# Fitting a nanobody to an acidic surface of GreA

A surface that mixes carboxylates, exposed backbone and hydrophobic side chains poses a problem of balance: a binder must cover the nonpolar groups while compensating the polar ones for the water they lose. Such a site on the transcription elongation factor GreA, from Bacillota, was explored here by mutating a nanobody. The structures and binding effects, however plausible, were all computed rather than measured.

Target sequence: MTQKLTQEGYDKLAEELEYLKTEGRKEAAENIKEARSHGDLSENSEYDEAMNDQGRLEARIAEIENILKNSEIISEGEVGIHIGSVVVLLDVDEDEEEEYVILGENESAPDRSYISAESPVGKQLIGKGVGDEVSVEAPGGLVNFKVTKIVK

Starting nanobody: QVKLEESGGGSVQTGGSLRLTCAASGRTFEIGYMGWFRQAPGKEREFVSGIRSSSGSTGYADSVKGRFTISRDNAKNTVDLQMNSLKPEDTAIYYCAAWGPDFFSTRARLVKYWGQGTQVTVSS

Here is the predicted structure of the unmutated complex.
């Protein structure tokens, strides 16, 4: 199955893969060696957990390798709006544009406008593309937005 | 359901300082951001500063950055704007503003709650 990634998404996975294959494997091997050195292996829960952690590490490595092998690089505009997107929304009635960051939980952007992906308007925006419209309820009435650009 | 009350406005000479306070009451758990807008004579209301209730993260308009400091007291549901090195162009009615937790915009028409406003006058 071909997975579609932005260049940035691809690069982040490649960076994680490199870390896991180098520092991750080294640390996992060291943890197993240390667990063996501290006791009898027949009832050593530290050893069992270290082995399980190594298994999870290798599974993650294999998963990332498969994703990258079967990936297709696409532009940010082709992905549709998602958490982390920066979008330009036109207030159709006022003919004014403003750039918004689409944030997930616990993210902060106080010096720029943002929309939580879990808000009613954020949920409408997820998956939308340029030209699509959404509405937000404001104290002065409905504000109709049109997506004019997806910057990233 | 949320009331915002400003205090601390007044007159001061160029280079002086003032501290504005905004107290929120009512359903204050609905507030995600508090901040300040200002409106000079003949101009539209413009964003000055804001602070996120949960994290304390702050933001400032370029025109006041370095001179104004916003701070909060969540126990009292108050937000202060310390205004230093005041200039005649800072003369305006200052309005406390509040937004919900899910949506922040520097555009005035998207502000959820407004205070009554307090006059700040900076003389030459």
């Amino acid at each position: 199955m071909t997975q579609k990634l932005t260049q940035e998404g691809y690069d982040k996975l490649a960076e994680e893969l490199e870390y896991l294959k180098t520092e991750g494997r080294k640390e996992a091997a060291e943890n197993i060696k240390e667990a063996r050195s501290h006791g009898d292996l027949s009832e050593n829960s530290e050893y069992d957990e270290a082995m399980n952690d190594q298994g999870r590490l290798e599974a993650r490595i294999a998963e990332i390798e498969n994703i990258l092998k079967n990936s297709e690089i696409i532009s940010e505009g082709e992905v549709g709006i998602h958490i982390g997107s920066v979008v330009v929304l036109l207030d159709v009635d006022e003919d004014e544009e403003e750039e918004y960051v689409i944030l997930g939980e616990n993210e902060s952007a106080p010096d720029r406008s943002y929309i939580s992906a879990e808000s009613p308007v954020g949920k409408q925006l997820i998956g939308k593309g340029v030209g699509d419209e959404v509405s937000v309820e404001a104290p002065g009435g409905l504000v109709n937005f049109k997506v004019t650009k997806i910057v990233k | 359901q949320v009331k915002l009350e400003e205090s601390g406005g007044g007159s001061v000479q160029t280079g002086g300082s003032l501290r504005l306070t905004c107290a929120a009451s009512g359903r204050t758990f609905e507030i995600g951001y508090m901040g300040w807008f200002r409106q000079a004579p003949g101009k539209e209301r413009e964003f000055v500063s804001g602070i996120r209730s949960s994290s304390g993260s702050t933001g400032y308009a370029d025109s006041v950055k370095g001179r104004f400091t916003i701070s909060r007291d969540n126990a009292k549901n108050t937000v202060d704007l310390q205004m230093n090195s005041l200039k005649p162009e800072d003369t305006a009615i200052y309005y406390c503003a509040a937004w919900g937790p899910d949506f922040f915009s520097t555009r005035a028409r998207l502000v959820k709650y407004w205070g009554q406003g307090t006059q700040v006058t900076v003389s030459s």

Residues were numbered sequentially along each chain, without an antibody scheme. At the start, CDR3 made backbone hydrogen bonds to the target strand bearing Y114 and S116, and set two arginines against nearby acidic residues. Each variant was built on and compared with the best design so far, termed the baseline.

## S105->N/R109->K

The binder was altered by S105->N/R109->K in CDR3, and its predicted grip was greatly loosened. S105 had hydrogen-bonded to target E98 beside Y100, while R109 had formed salt bridges with target D91 and E94. The variant could not be placed reliably, and neither mutation could be blamed alone.

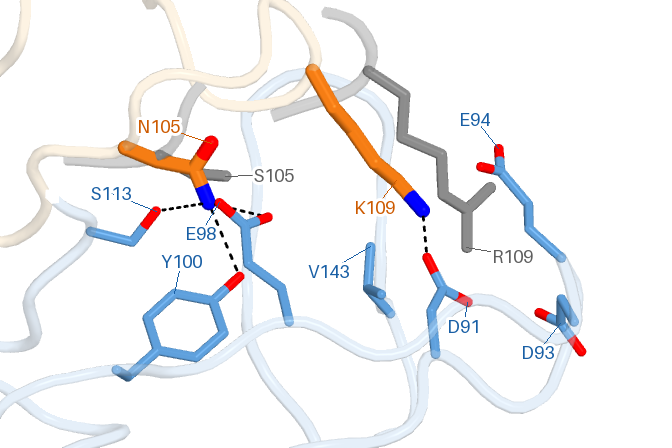
S105->N/R109->K near target D91, E94, E98 and Y100, with old side chains gray, new ones orange and target residues blue. Throughout, dashed lines are the polar contacts of just the one model drawn; the description keeps to bonds found in a majority of the models.

## R109->T

In silico, R109->T lowered affinity for the target. No dependable pose emerged, but a short, neutral threonine presumably could not replace arginine's salt bridges to target D91 and E94 or its contact with V143.

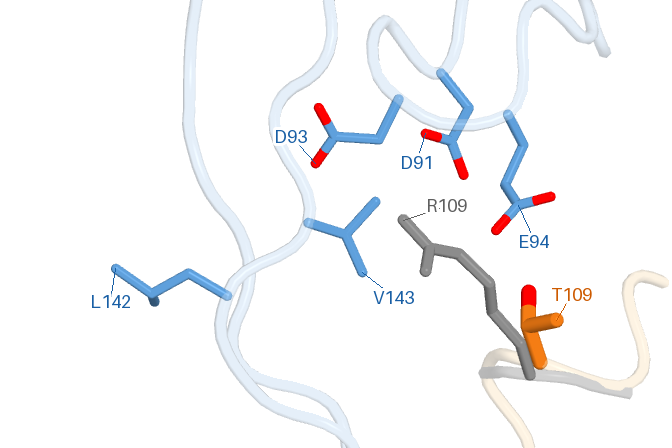
R109->T near target D91, E94 and V143.

## D102->L

The D102->L variant was no different from the baseline in predicted binding. This CDR3 position kept its backbone hydrogen bond to target S116, and leucine lay against both S116 and S119, where aspartate had packed only against S119. The charge appeared dispensable, but the mutation was not retained.

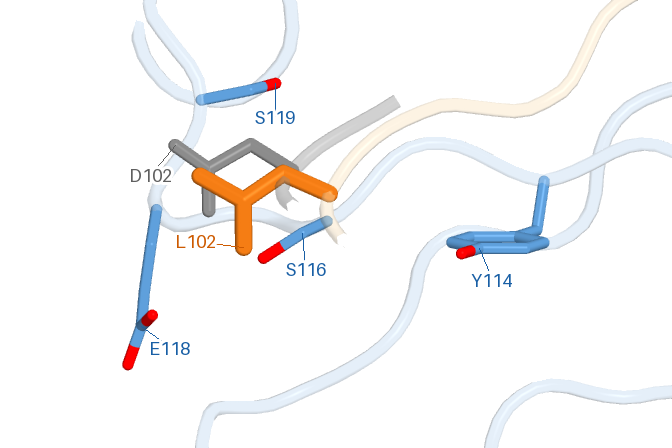
D102->L beside target S116 and S119.

## S57->Q/G59->S

For S57->Q/G59->S in CDR2, binding was expected to be on par with the baseline's. S57 and G59 had only grazed target P110 and D111, respectively. Glutamine reached D111 and the new serine found no consistent partner, suggesting little net change at the rim of the interface.

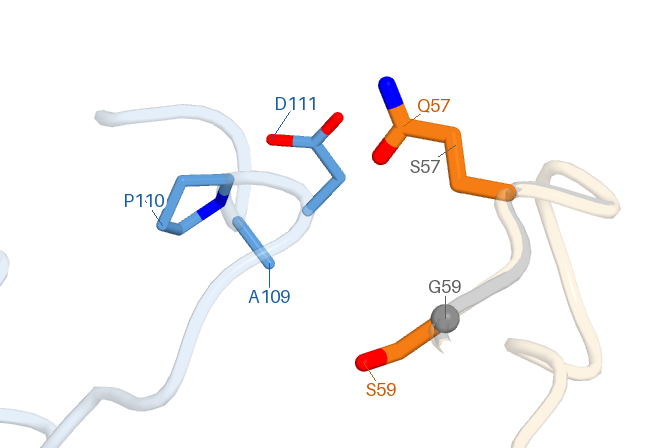
S57->Q/G59->S near target P110 and D111, with the old binder laid onto the new pose.

## S105->V

With S105->V, predicted affinity fell. Valine lacked the hydroxyl that had bonded to target E98 and introduced a branched side chain next to Y100. Crowding was a plausible cause, although the pose was too uncertain to show it.

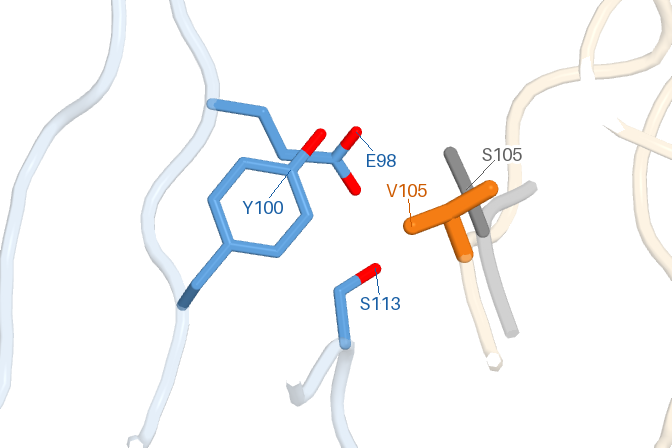
S105->V among target E98, Y100 and S113.

## D102->Y/R109->I

Altering the binder by D102->Y/R109->I loosened its modelled grip severely and left its placement unresolved. Isoleucine, like threonine, could form no salt bridges to target D91 and E94. Whether the bulky tyrosine added a penalty near target S119 could not be determined.

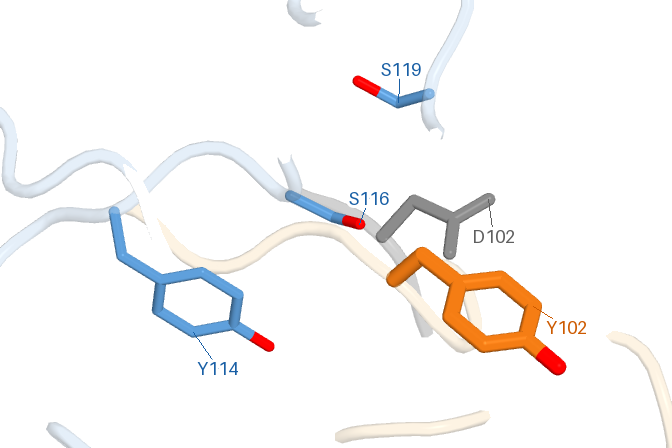
D102->Y near target Y114, S116 and S119, with the variant laid onto the earlier pose.

## T58->S

In silico, T58->S left affinity essentially unaltered. In CDR2, threonine had made no lasting contact, and serine merely brushed target D111. Elsewhere, binder R109 gained a salt bridge to target D93 while packing at target S119 and P139 was lost, with no evident net effect.

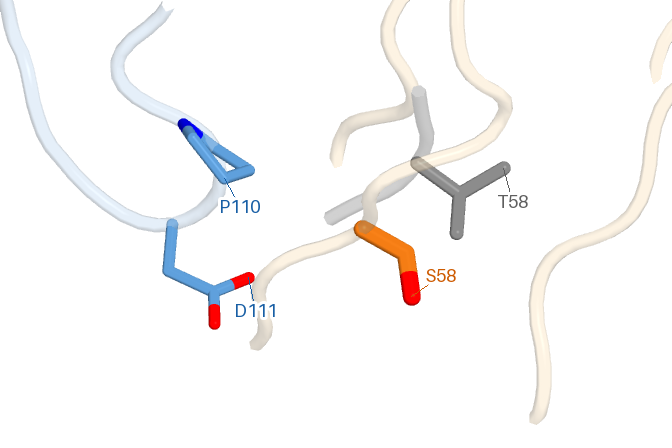
T58->S near target P110 and D111.

## K112->R

The K112->R variant was predicted to bind much like the baseline. This CDR3 exchange preserved the charge but reduced contact with target P139 to a light touch. The bridge from binder R109 to target D93 reappeared, again without benefit, and the starting design remained the baseline.

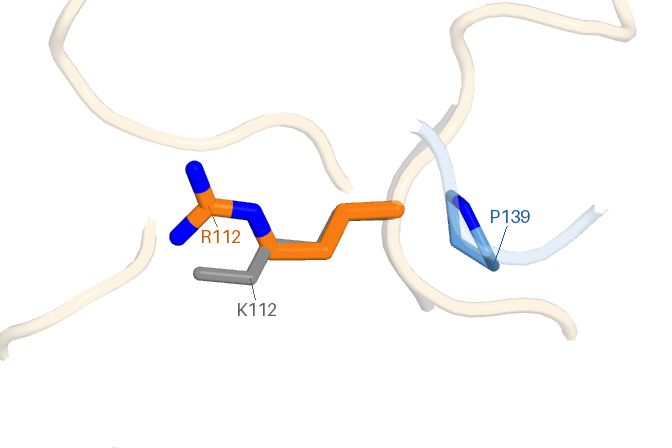
Binder K112->R beside target P139.

## S105->G

For S105->G, binding was expected to be stronger than the baseline's, and the mutation was carried forward. Glycine gave up the hydrogen bond to target E98 and only skimmed E98, Y100 and S113. Removing the side chain may have relieved crowding or allowed the loop a better conformation. CDR2 also gained contacts, with binder R52 bonding to the backbone of target A109 and binder S57 meeting target D111.

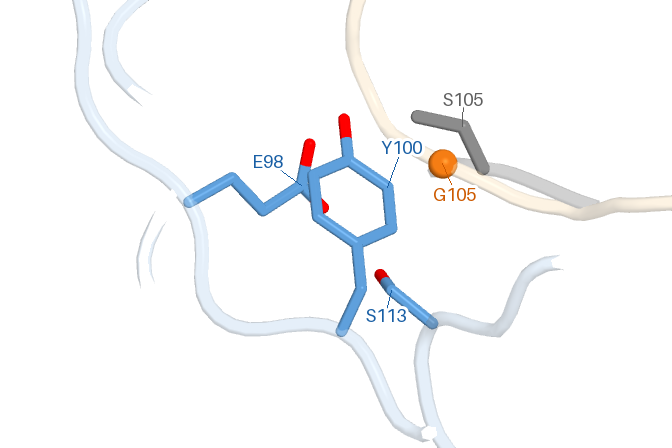
S105->G among target E98, Y100 and S113.

## R109->L

With R109->L, computed affinity fell. In the new baseline, R109 lay against target G140 and V143 and hydrogen-bonded to the backbones of G140 and L142. Leucine preserved all of this except the bond to L142, which suggested that the polar tip of arginine, or its charge, contributed.

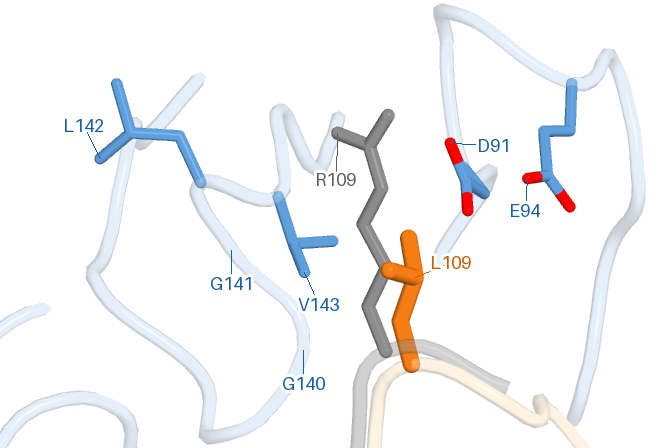
R109->L near target G140, L142 and V143.

## Y33->K/G105->L

The binder was altered by Y33->K/G105->L, and its predicted grip became far weaker. In CDR1, Y33 had rested on target Y114 and bonded to the backbone of P110. Losing that ring and adding bulk where glycine had been favored could both have hurt, but no trustworthy pose was available to test either idea.

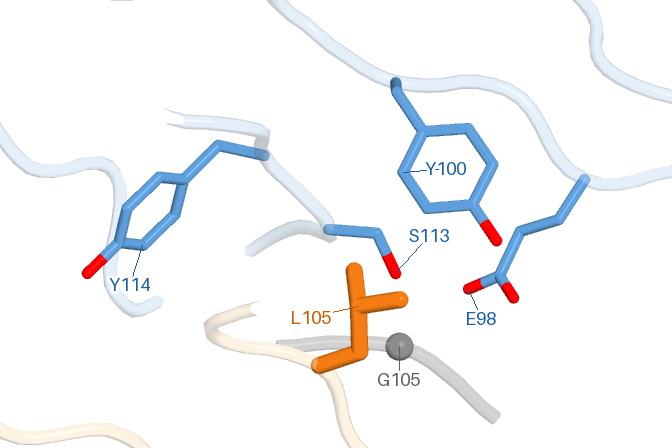
G105->L among target E98, Y100, S113 and Y114.

## L110->F

In silico, L110->F in CDR3 reduced affinity. Leucine had packed against target Y100, whereas phenylalanine met A138. The binder shifted and lost CDR2 contacts with target A109 and D111, so the larger ring may have fitted only at the expense of the wider interface.

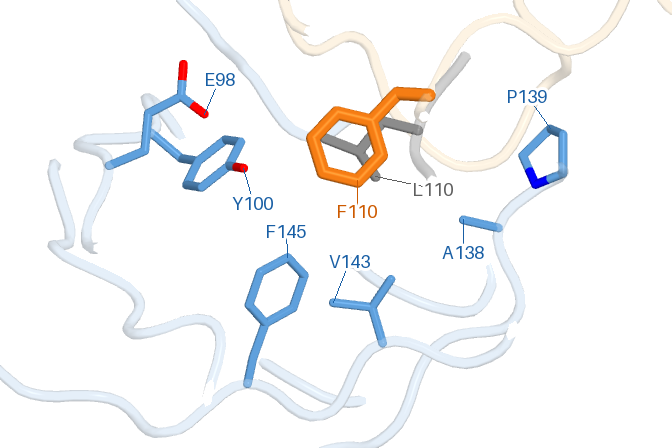
L110->F near target Y100, A138 and F145.

## F104->L/R109->H

The F104->L/R109->H variant was predicted to be a far weaker binder than the baseline, with no well-defined pose. It removed the CDR3 ring that had lain on target Y114 and shortened the side chain that had reached target L142. The two costs could not be separated.

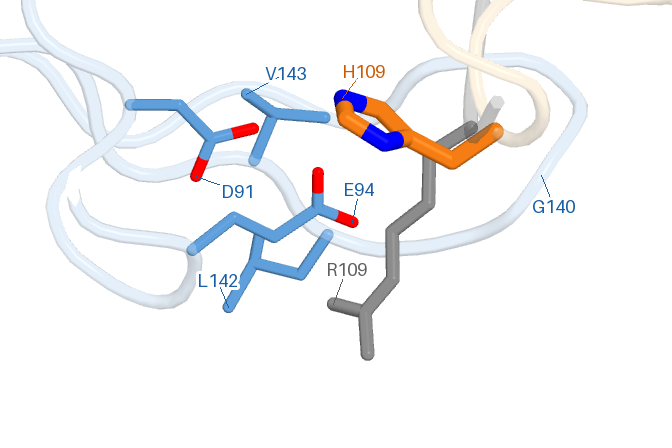
R109->H near target G140, L142 and V143.

## R107->Y/R109->N

For R107->Y/R109->N, binding was expected to be much weaker than the baseline's. R107 had contacted target D91 and E96 and formed a salt bridge with E94. Removing two positive charges beside this acidic cluster probably weakened attraction, although the resulting geometry was uncertain.

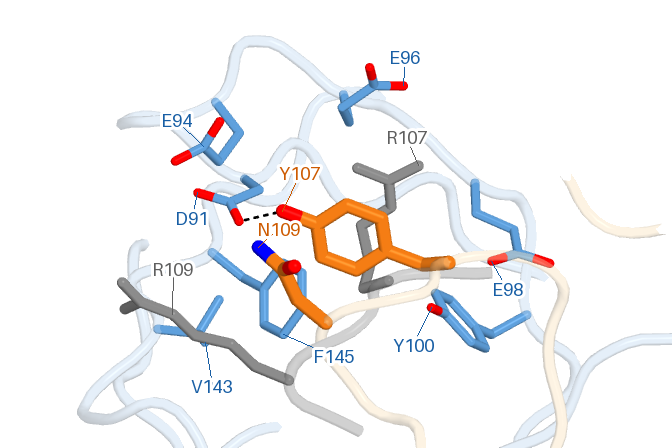
R107->Y/R109->N near target D91, E94, E96 and V143.

## Y33->L/R109->Y

With Y33->L/R109->Y, predicted affinity stayed about where it was, and the pair was not kept. L33 still touched target Y114, while Y109 retained the contacts with target G140 and V143 and hydrogen-bonded to D91. A long, neutral hydrogen-bond donor could thus apparently stand in for arginine, unless L33 masked a loss.

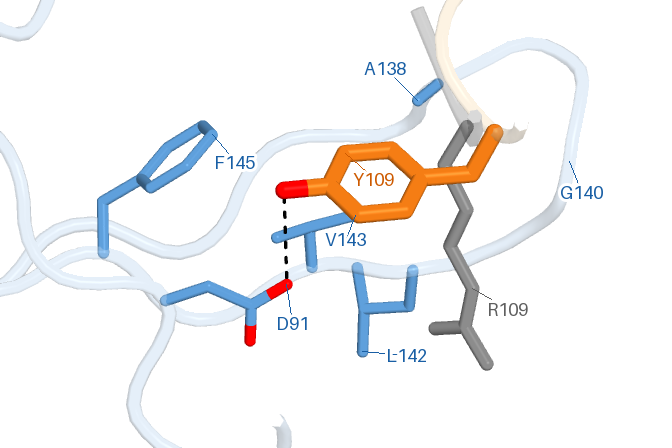
R109->Y near target D91, G140 and V143.

## R52->N/D102->L

The binder was altered by R52->N/D102->L, which tightened its predicted grip, and both mutations joined the baseline. Like arginine, N52 bonded to the backbone of target A109, but it added bonds to the P110 backbone and to D111. L102 again lay against target S116 and S119. Its earlier neutrality pointed toward N52 as the source of the gain, though that test had used a different background.

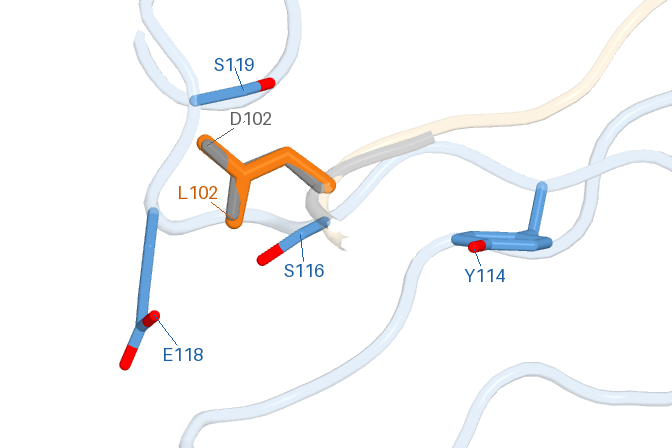
D102->L near target Y114, S116 and S119.

## N52->D/G105->A

In silico, N52->D/G105->A lowered affinity sharply. Aspartate lost all of asparagine's hydrogen bonds, plausibly because it had no side-chain donor and was repelled by target D111. Alanine placed a methyl group against target Y100. The pose moved and binder Y33 lost its bonds to target P110 and R112, a disruption that either mutation might have driven.

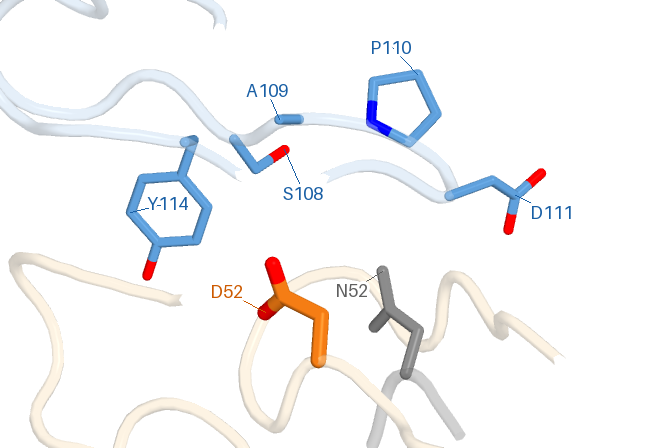
N52->D near target A109, P110 and D111.

## Y33->W/F103->Y

The Y33->W/F103->Y variant was predicted to be a stronger binder than the baseline and was retained. In CDR3, Y103 kept phenylalanine's packing against target I115, S119 and P139, reached V121, and hydrogen-bonded to S119 and the V121 backbone. W33 exchanged tyrosine's hydrogen bonds and contact with target Y114 for packing against target P110 and D111. Both the added hydroxyl and the broader indole may have helped, but neither was tested alone.

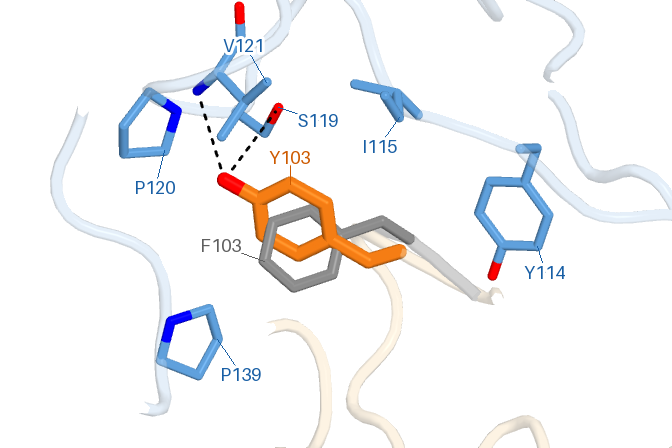
F103->Y among target I115, S119, V121 and P139.

## The design carrying Y33->W/R52->N/D102->L/F103->Y/S105->G

The best design combined these five mutations and was predicted to bind far better than the starting nanobody, with a confidently modelled interface.

Final nanobody: QVKLEESGGGSVQTGGSLRLTCAASGRTFEIGWMGWFRQAPGKEREFVSGINSSSGSTGYADSVKGRFTISRDNAKNTVDLQMNSLKPEDTAIYYCAAWGPLYFGTRARLVKYWGQGTQVTVSS

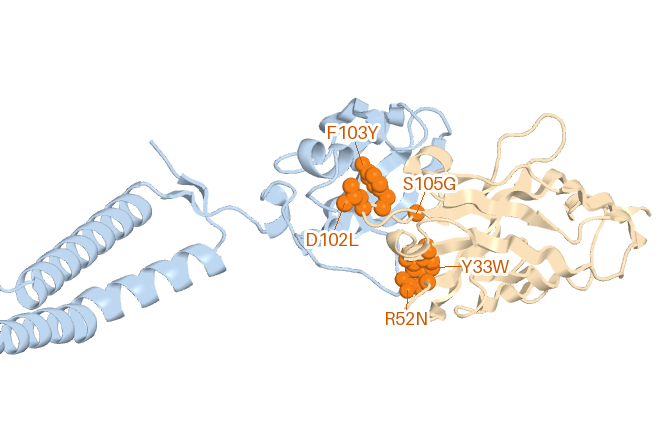
The final complex, with the target pale blue, the binder pale orange and side chains differing from the start as orange spheres.

The predictions favored an interface carried by CDR3, with binder positions 101, 102 and 104 bonding through their backbones to target Y114 and S116. The preferred design placed leucine at 102, a hydrogen-bonding aromatic at 103, phenylalanine at 104 and glycine at 105. It kept arginine at 107 facing the target's acidic cluster and a long hydrogen-bond donor at 109. Around target P110 and D111, it offered a neutral amide at binder position 52 and a broad aromatic at 33, each adopted as part of a pair.

The predictions disfavored valine at binder position 105, threonine or leucine at 109, and phenylalanine at 110. On the less direct evidence of paired mutations, they also argued against other added bulk at 105, aspartate at 52, lysine at 33, losing the ring at 104, and removing both arginines from beside the target's carboxylates.